# A nanobody against an integrase DNA-binding domain

The surface this nanobody covers, on an integrase DNA-binding domain-containing protein from Xanthomonadaceae, consists of strands, the turn between two of them, and a neighboring helix. It mixes aromatic and aliphatic side chains with polar and charged ones.

Target sequence: MLTDTKLRSLKPRASVYRMADCTGLAIEVRPTGSKQWRCRYRFAGKANMAALGEYPSMSLQQARAERDRLRALLKGG

Starting nanobody: EVQLQESGGGLVQAGGSLRLSCAASGRTFSIDDMGWFRQAPGKEREFVAEINWDDGSTYYADSVKGRFTISRDNAKNTVYLQMNSLKPEDTAVYYCAALTVRYRPGLYWGQGTQVTVSS

Numbering runs sequentially along each chain and follows no antibody scheme. All structures and outcomes here come from computation, with nothing measured in the laboratory. Each design makes one swap in the binder and is compared with the parent sequence, meaning the best design so far.

## CDR3 and its base

What happens when Val101Phe enlarges a hydrophobic side chain? The design is predicted to bind far worse. Valine nestles among the target's Tyr41, Ala50, Leu52 and Leu70, whereas the phenylalanine version has no reliable docking position. The space probably cannot hold an aromatic ring.

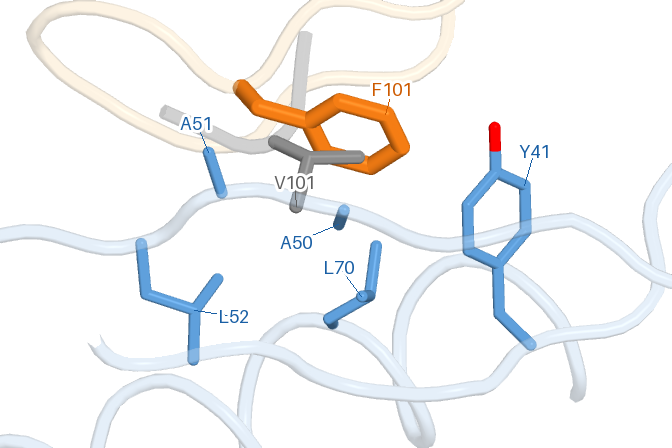
Val101Phe beside target Tyr41, Ala50, Leu52 and Leu70, with the old side chain gray, the new one orange and target residues blue. Here and below, any dashes link polar atoms that lie close in one sampled model; the description keeps to bonds found in a majority of the models.

How does the charge reversal Arg104Glu fare? It is predicted to be very harmful. Arginine lies against target Arg69 despite their like charges, so glutamate might seem a natural partner, yet the complex can no longer be placed with confidence. Losing the long side chain may matter, as may bringing an acid near target Glu66.

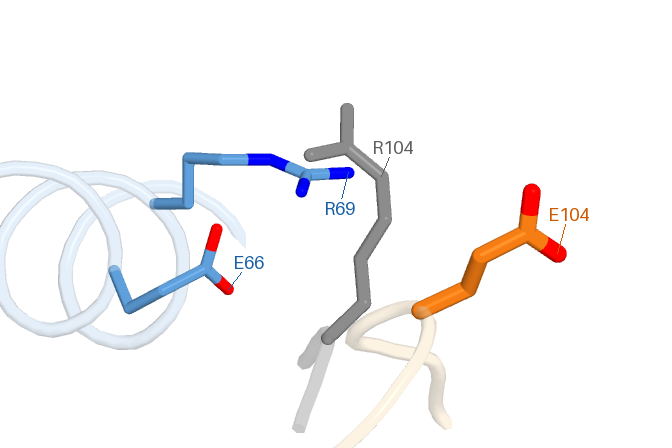
Arg104Glu with target Glu66 and Arg69.

Can Leu99Gln put an amide in place of a hydrocarbon? Much worse binding is predicted. Leucine sits among target Tyr41, Phe43, Leu70 and Leu74, and glutamine yields no dependable model. Burying a polar group in this oily patch is probably costly.

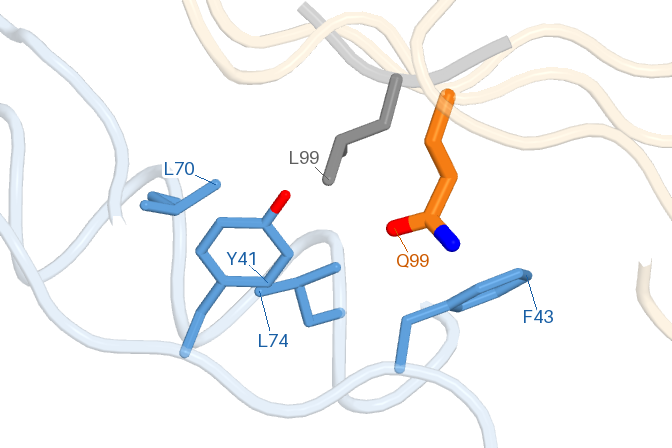
Leu99Gln among target Tyr41, Phe43, Leu70 and Leu74.

What does Ala97Tyr do at the base of CDR3? This swap is predicted to be strongly harmful. Alanine only grazes target Phe43, and with tyrosine the binding arrangement becomes uncertain. A light contact need not mean spare room, and the ring may crowd either partner.

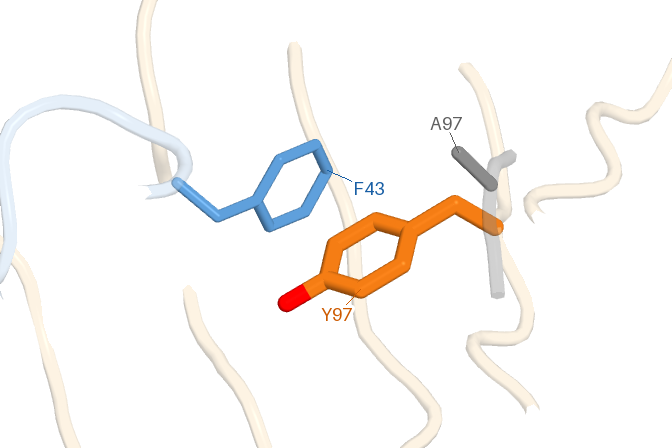
Ala97Tyr next to target Phe43.

## The strand face and the helix edge

What follows when Asp33Asn removes a charge from CDR1? The design is predicted to bind better and becomes the parent sequence. Aspartate hydrogen-bonds to target Tyr41 and Asn48 and rests against Tyr41 and Phe43. Asparagine keeps the Tyr41 bond and the Phe43 contact, while binder Asn52 now bonds to target Asn48 and binder Glu50 to the backbone of target Ala44. A neutral amide is plausibly easier to bury beside aromatic rings.

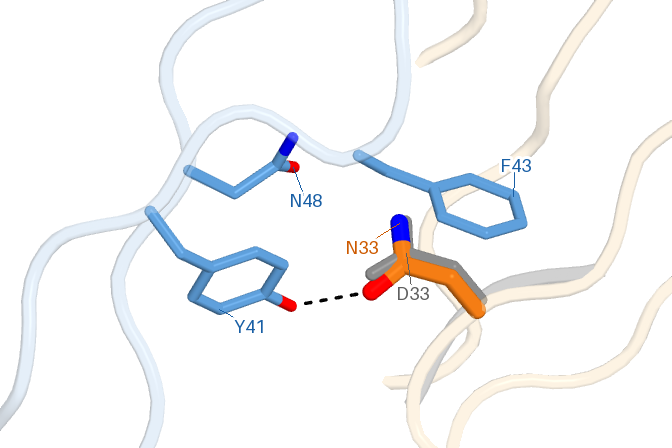
Asp33Asn with target Tyr41, Phe43 and Asn48.

Is there room beside the helix for Gly106Tyr? The swap is predicted to be helpful and is carried forward with Asn33. Glycine skims target Leu73, tyrosine only brushes Arg69 and Leu73, and binder Leu107 loses its packing against Leu73. These contacts do not explain the gain, though replacing a flexible glycine may steady the loop.

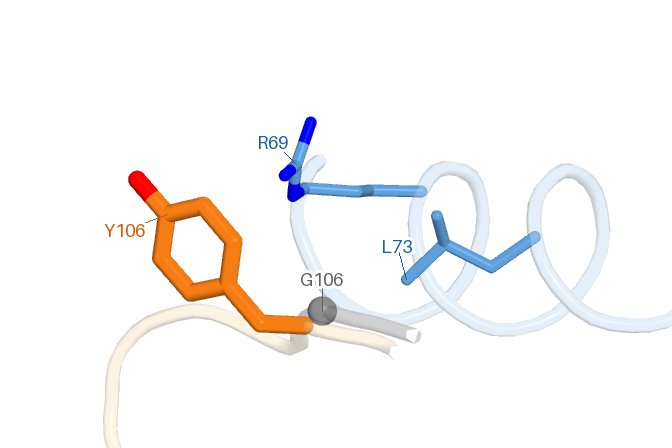
Gly106Tyr near target Arg69 and Leu73.

What comes of removing a side chain with Asp32Gly? The design is predicted to bind much worse. Aspartate lightly touches target Tyr41 and Ala50, and glycine just Tyr41. Despite some new contacts elsewhere, binder Asn33 loses a hydrogen bond that it makes to target Asn48 in this parent, and binder Val101 and Leu107 come away from target Leu70 and Phe43, respectively. Aspartate may help position the neighboring loops.

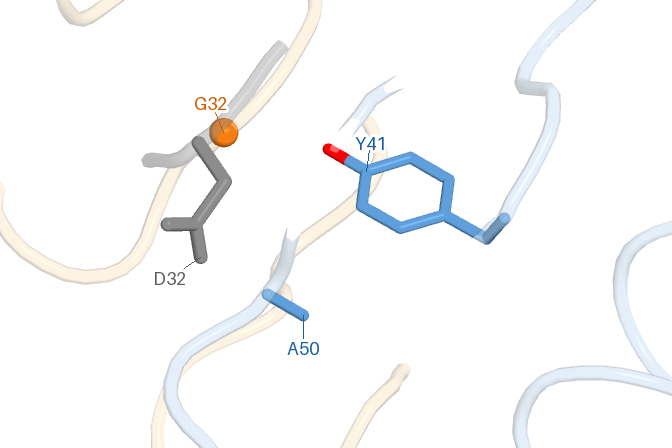
Asp32Gly beside target Tyr41 and Ala50.

How does Asn52Asp, which adds a charge to CDR2, compare? The prediction is for far worse binding. A hydrogen bond to target Asn48 gives way to a salt bridge with Lys46, and binder Tyr59 leaves target Gly45. An ion pair with a flexible lysine apparently does not repay these losses.

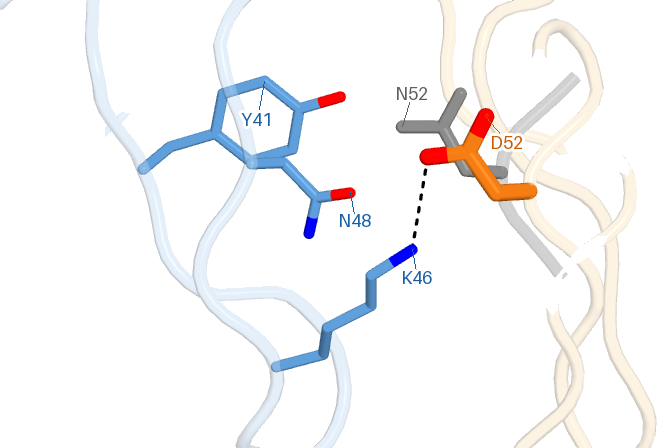
Asn52Asp with target Tyr41, Lys46 and Asn48.

## Around the target's helix and turn

Does the ring removed by Pro105Ala matter? Its loss is predicted to be very harmful. Proline fits against target Leu52, Glu66 and Leu70, with its backbone hydrogen-bonded to Arg69, but the alanine design finds no convincing placement. The ring probably supplies both packing and loop shape.

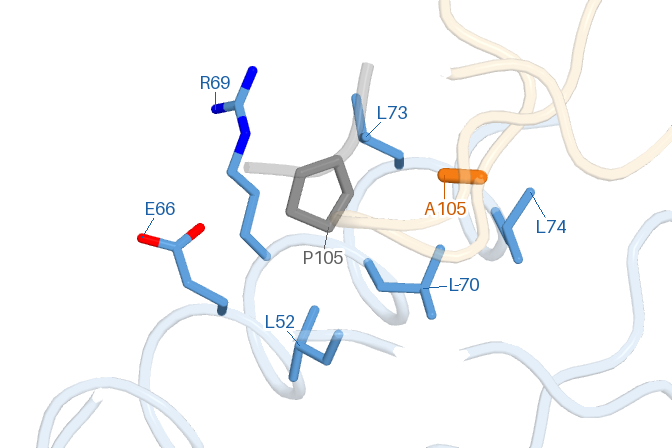
Pro105Ala laid onto the parent's pose, with target Leu52, Glu66, Arg69 and Leu70.

What if Gly35Lys introduces a long, charged side chain? This design is also predicted to bind far worse. Glycine sits just within reach of target Phe43, and lysine leaves the docking unresolved. Glycine's small size likely leaves room for the target's ring.

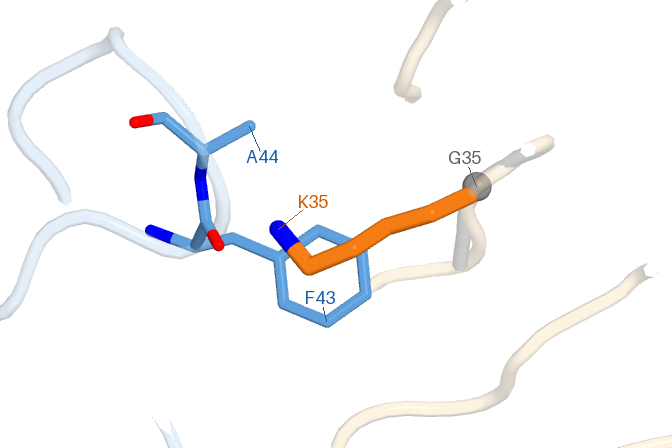
Gly35Lys laid onto the parent's pose, near target Phe43 and Ala44.

What about the peripheral charge reversal Arg102Glu? It is predicted to be harmful, though less severely. Arginine has glancing contacts with target Gln36, Ala51, Leu52 and Glu54, and glutamate keeps only those with Ala51 and Leu52. Repulsion from Glu54 could account for the decline.

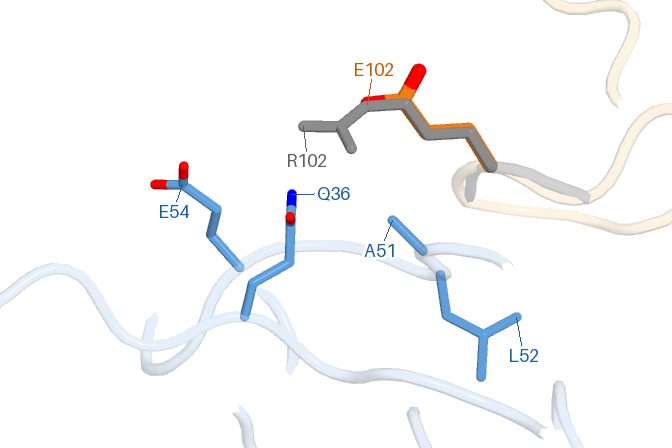
Arg102Glu with target Gln36, Ala51, Leu52 and Glu54.

How does Glu50Pro suit the target's turn? The design is predicted to bind better, and Pro50 joins Asn33 and Tyr106 in the parent sequence. Glutamate leans on target Phe43 and hydrogen-bonds to the Lys46 backbone. Proline gives up that bond but packs against both Phe43 and Ala44. The binder's framework Phe37 and Phe47 gain contact with target Ala44 and Gly45, respectively, although binder Leu107 leaves Phe43. A compact, uncharged residue seems to let the turn settle closer.

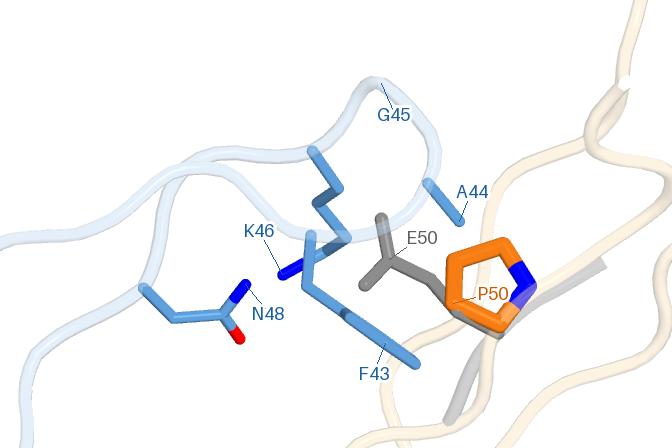
Glu50Pro with target Phe43, Ala44, Gly45, Lys46 and Asn48.

## The CDR3 tip and its neighbors

Can Arg104Ser substitute a short polar group? Worse binding is predicted. In this parent, arginine lies along target Glu66 and Arg69 and forms a salt bridge with Glu66. Serine offers only a hydrogen bond to Arg69, and binder Pro105 loses packing on target Leu52 and Arg69. Taken with the steeper fall for glutamate, this suggests that both length and positive charge count.

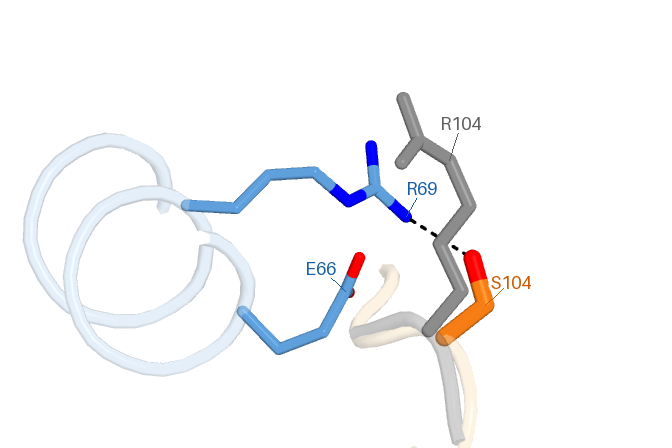
Arg104Ser beside target Glu66 and Arg69.

What does Tyr103Ile change at the target's strand edge? It is predicted to be very harmful. Tyrosine covers target Gly53 and pairs backbone to backbone with Leu52, while isoleucine makes no lasting target contact. Binder Arg104 and Pro105 also lose packing on target Glu66 and Leu52, respectively, though binder Pro50 gains target Lys46. The flat ring may hold the backbone in position for pairing.

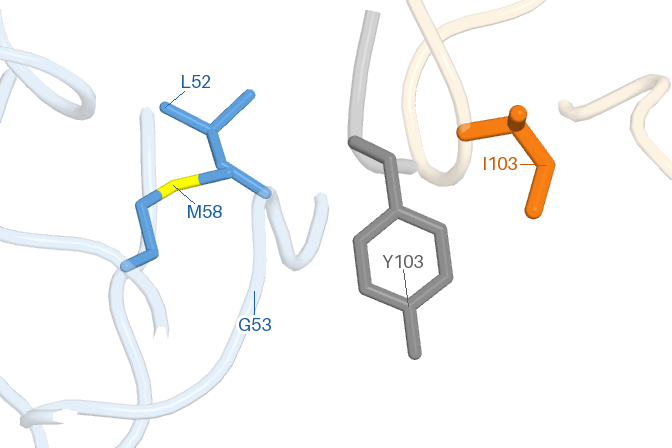
Tyr103Ile with target Leu52, Gly53 and Met58.

What happens when Asp32Trp adds bulk to CDR1? The design is predicted to bind much worse. Tryptophan merely brushes target Tyr41 and Met49, where aspartate brushed Tyr41 and Ala50. Binder Tyr59 loses target Gly45 and Lys46, and binder Val101 loses target Leu70, as it did with glycine here. Both results fit an indirect, structural role for aspartate.

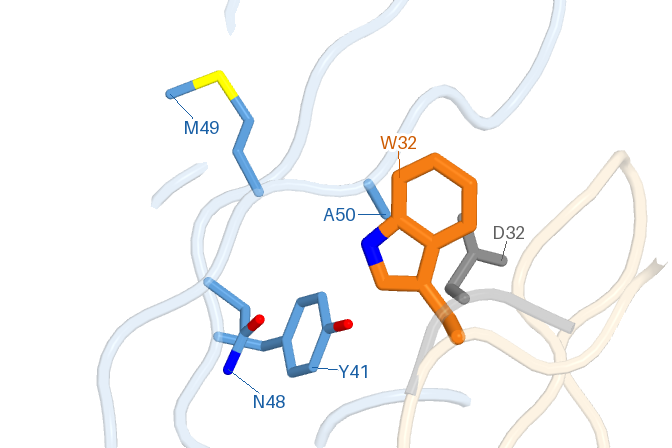
Asp32Trp near target Tyr41, Asn48, Met49 and Ala50.

How does Pro105Asn perform against the helix? Binding is predicted to be far worse. Asparagine adds hydrogen bonds to target Glu66 and keeps contact with Arg69 and Leu70, but proline's packing on Leu52 and Glu66 disappears, as does that of binder Arg104 on Glu66. As with alanine, the ring's shape and rigidity seem hard to replace.

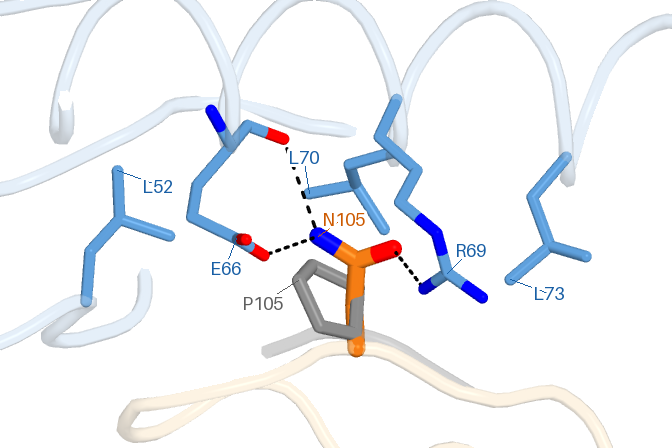
Pro105Asn with target Leu52, Glu66, Arg69, Leu70 and Leu73.

And what is the effect of Leu107Ser? The swap is predicted to be severely harmful. Leucine rests on target Leu73 in this parent, and serine gives no trustworthy complex. A small hydroxyl side chain probably leaves the edge of the hydrophobic patch uncovered.

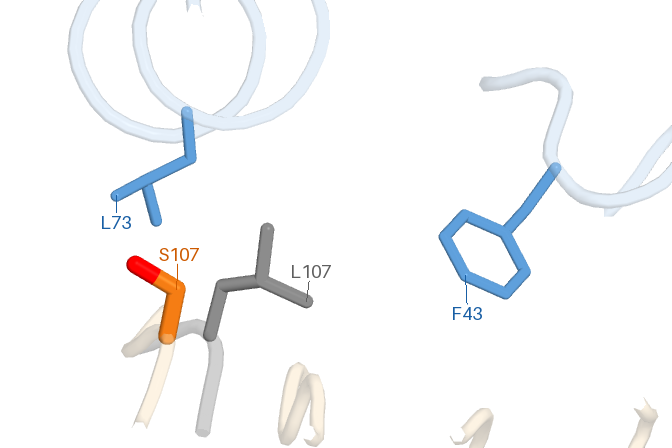
Leu107Ser near target Phe43 and Leu73.

## The whole interface

The best design carries Asp33Asn + Glu50Pro + Gly106Tyr. It is predicted to bind far better than the starting nanobody, and its interface is modelled with confidence.

Final nanobody: EVQLQESGGGLVQAGGSLRLSCAASGRTFSIDNMGWFRQAPGKEREFVAPINWDDGSTYYADSVKGRFTISRDNAKNTVYLQMNSLKPEDTAVYYCAALTVRYRPYLYWGQGTQVTVSS

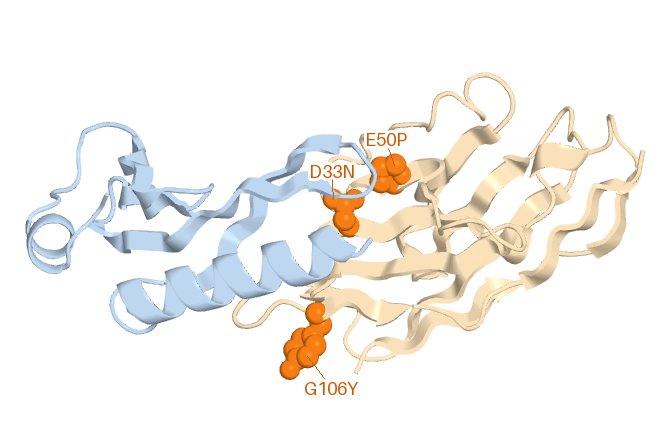
The final complex, with the target pale blue, the binder pale orange and the side chains of Asn33, Pro50 and Tyr106 as orange spheres.

The predictions favor closely fitting hydrophobic side chains on the target patch formed by Tyr41, Phe43, Leu70, Leu73 and Leu74, supplied by binder Leu99, Val101 and Leu107. Toward the CDR3 tip, they favor binder Tyr103 pairing with the target's strand edge, Arg104 reaching target Glu66, and Pro105 seated against the helix. Binder Tyr106 and Asp32 are also preferred, despite little direct contact.

Around target Tyr41 and Asn48, the models prefer neutral amides at binder positions 33 and 52. The target's turn suits a compact binder Pro50, flanked by Phe37, Phe47 and Tyr59. The predictions argue against bulk at binder positions 35, 97 and 101, polar replacements at 99, 105 and 107, and acids at 52, 102 and 104. Here an added hydrogen bond or salt bridge is not expected to help if it costs the surrounding fit.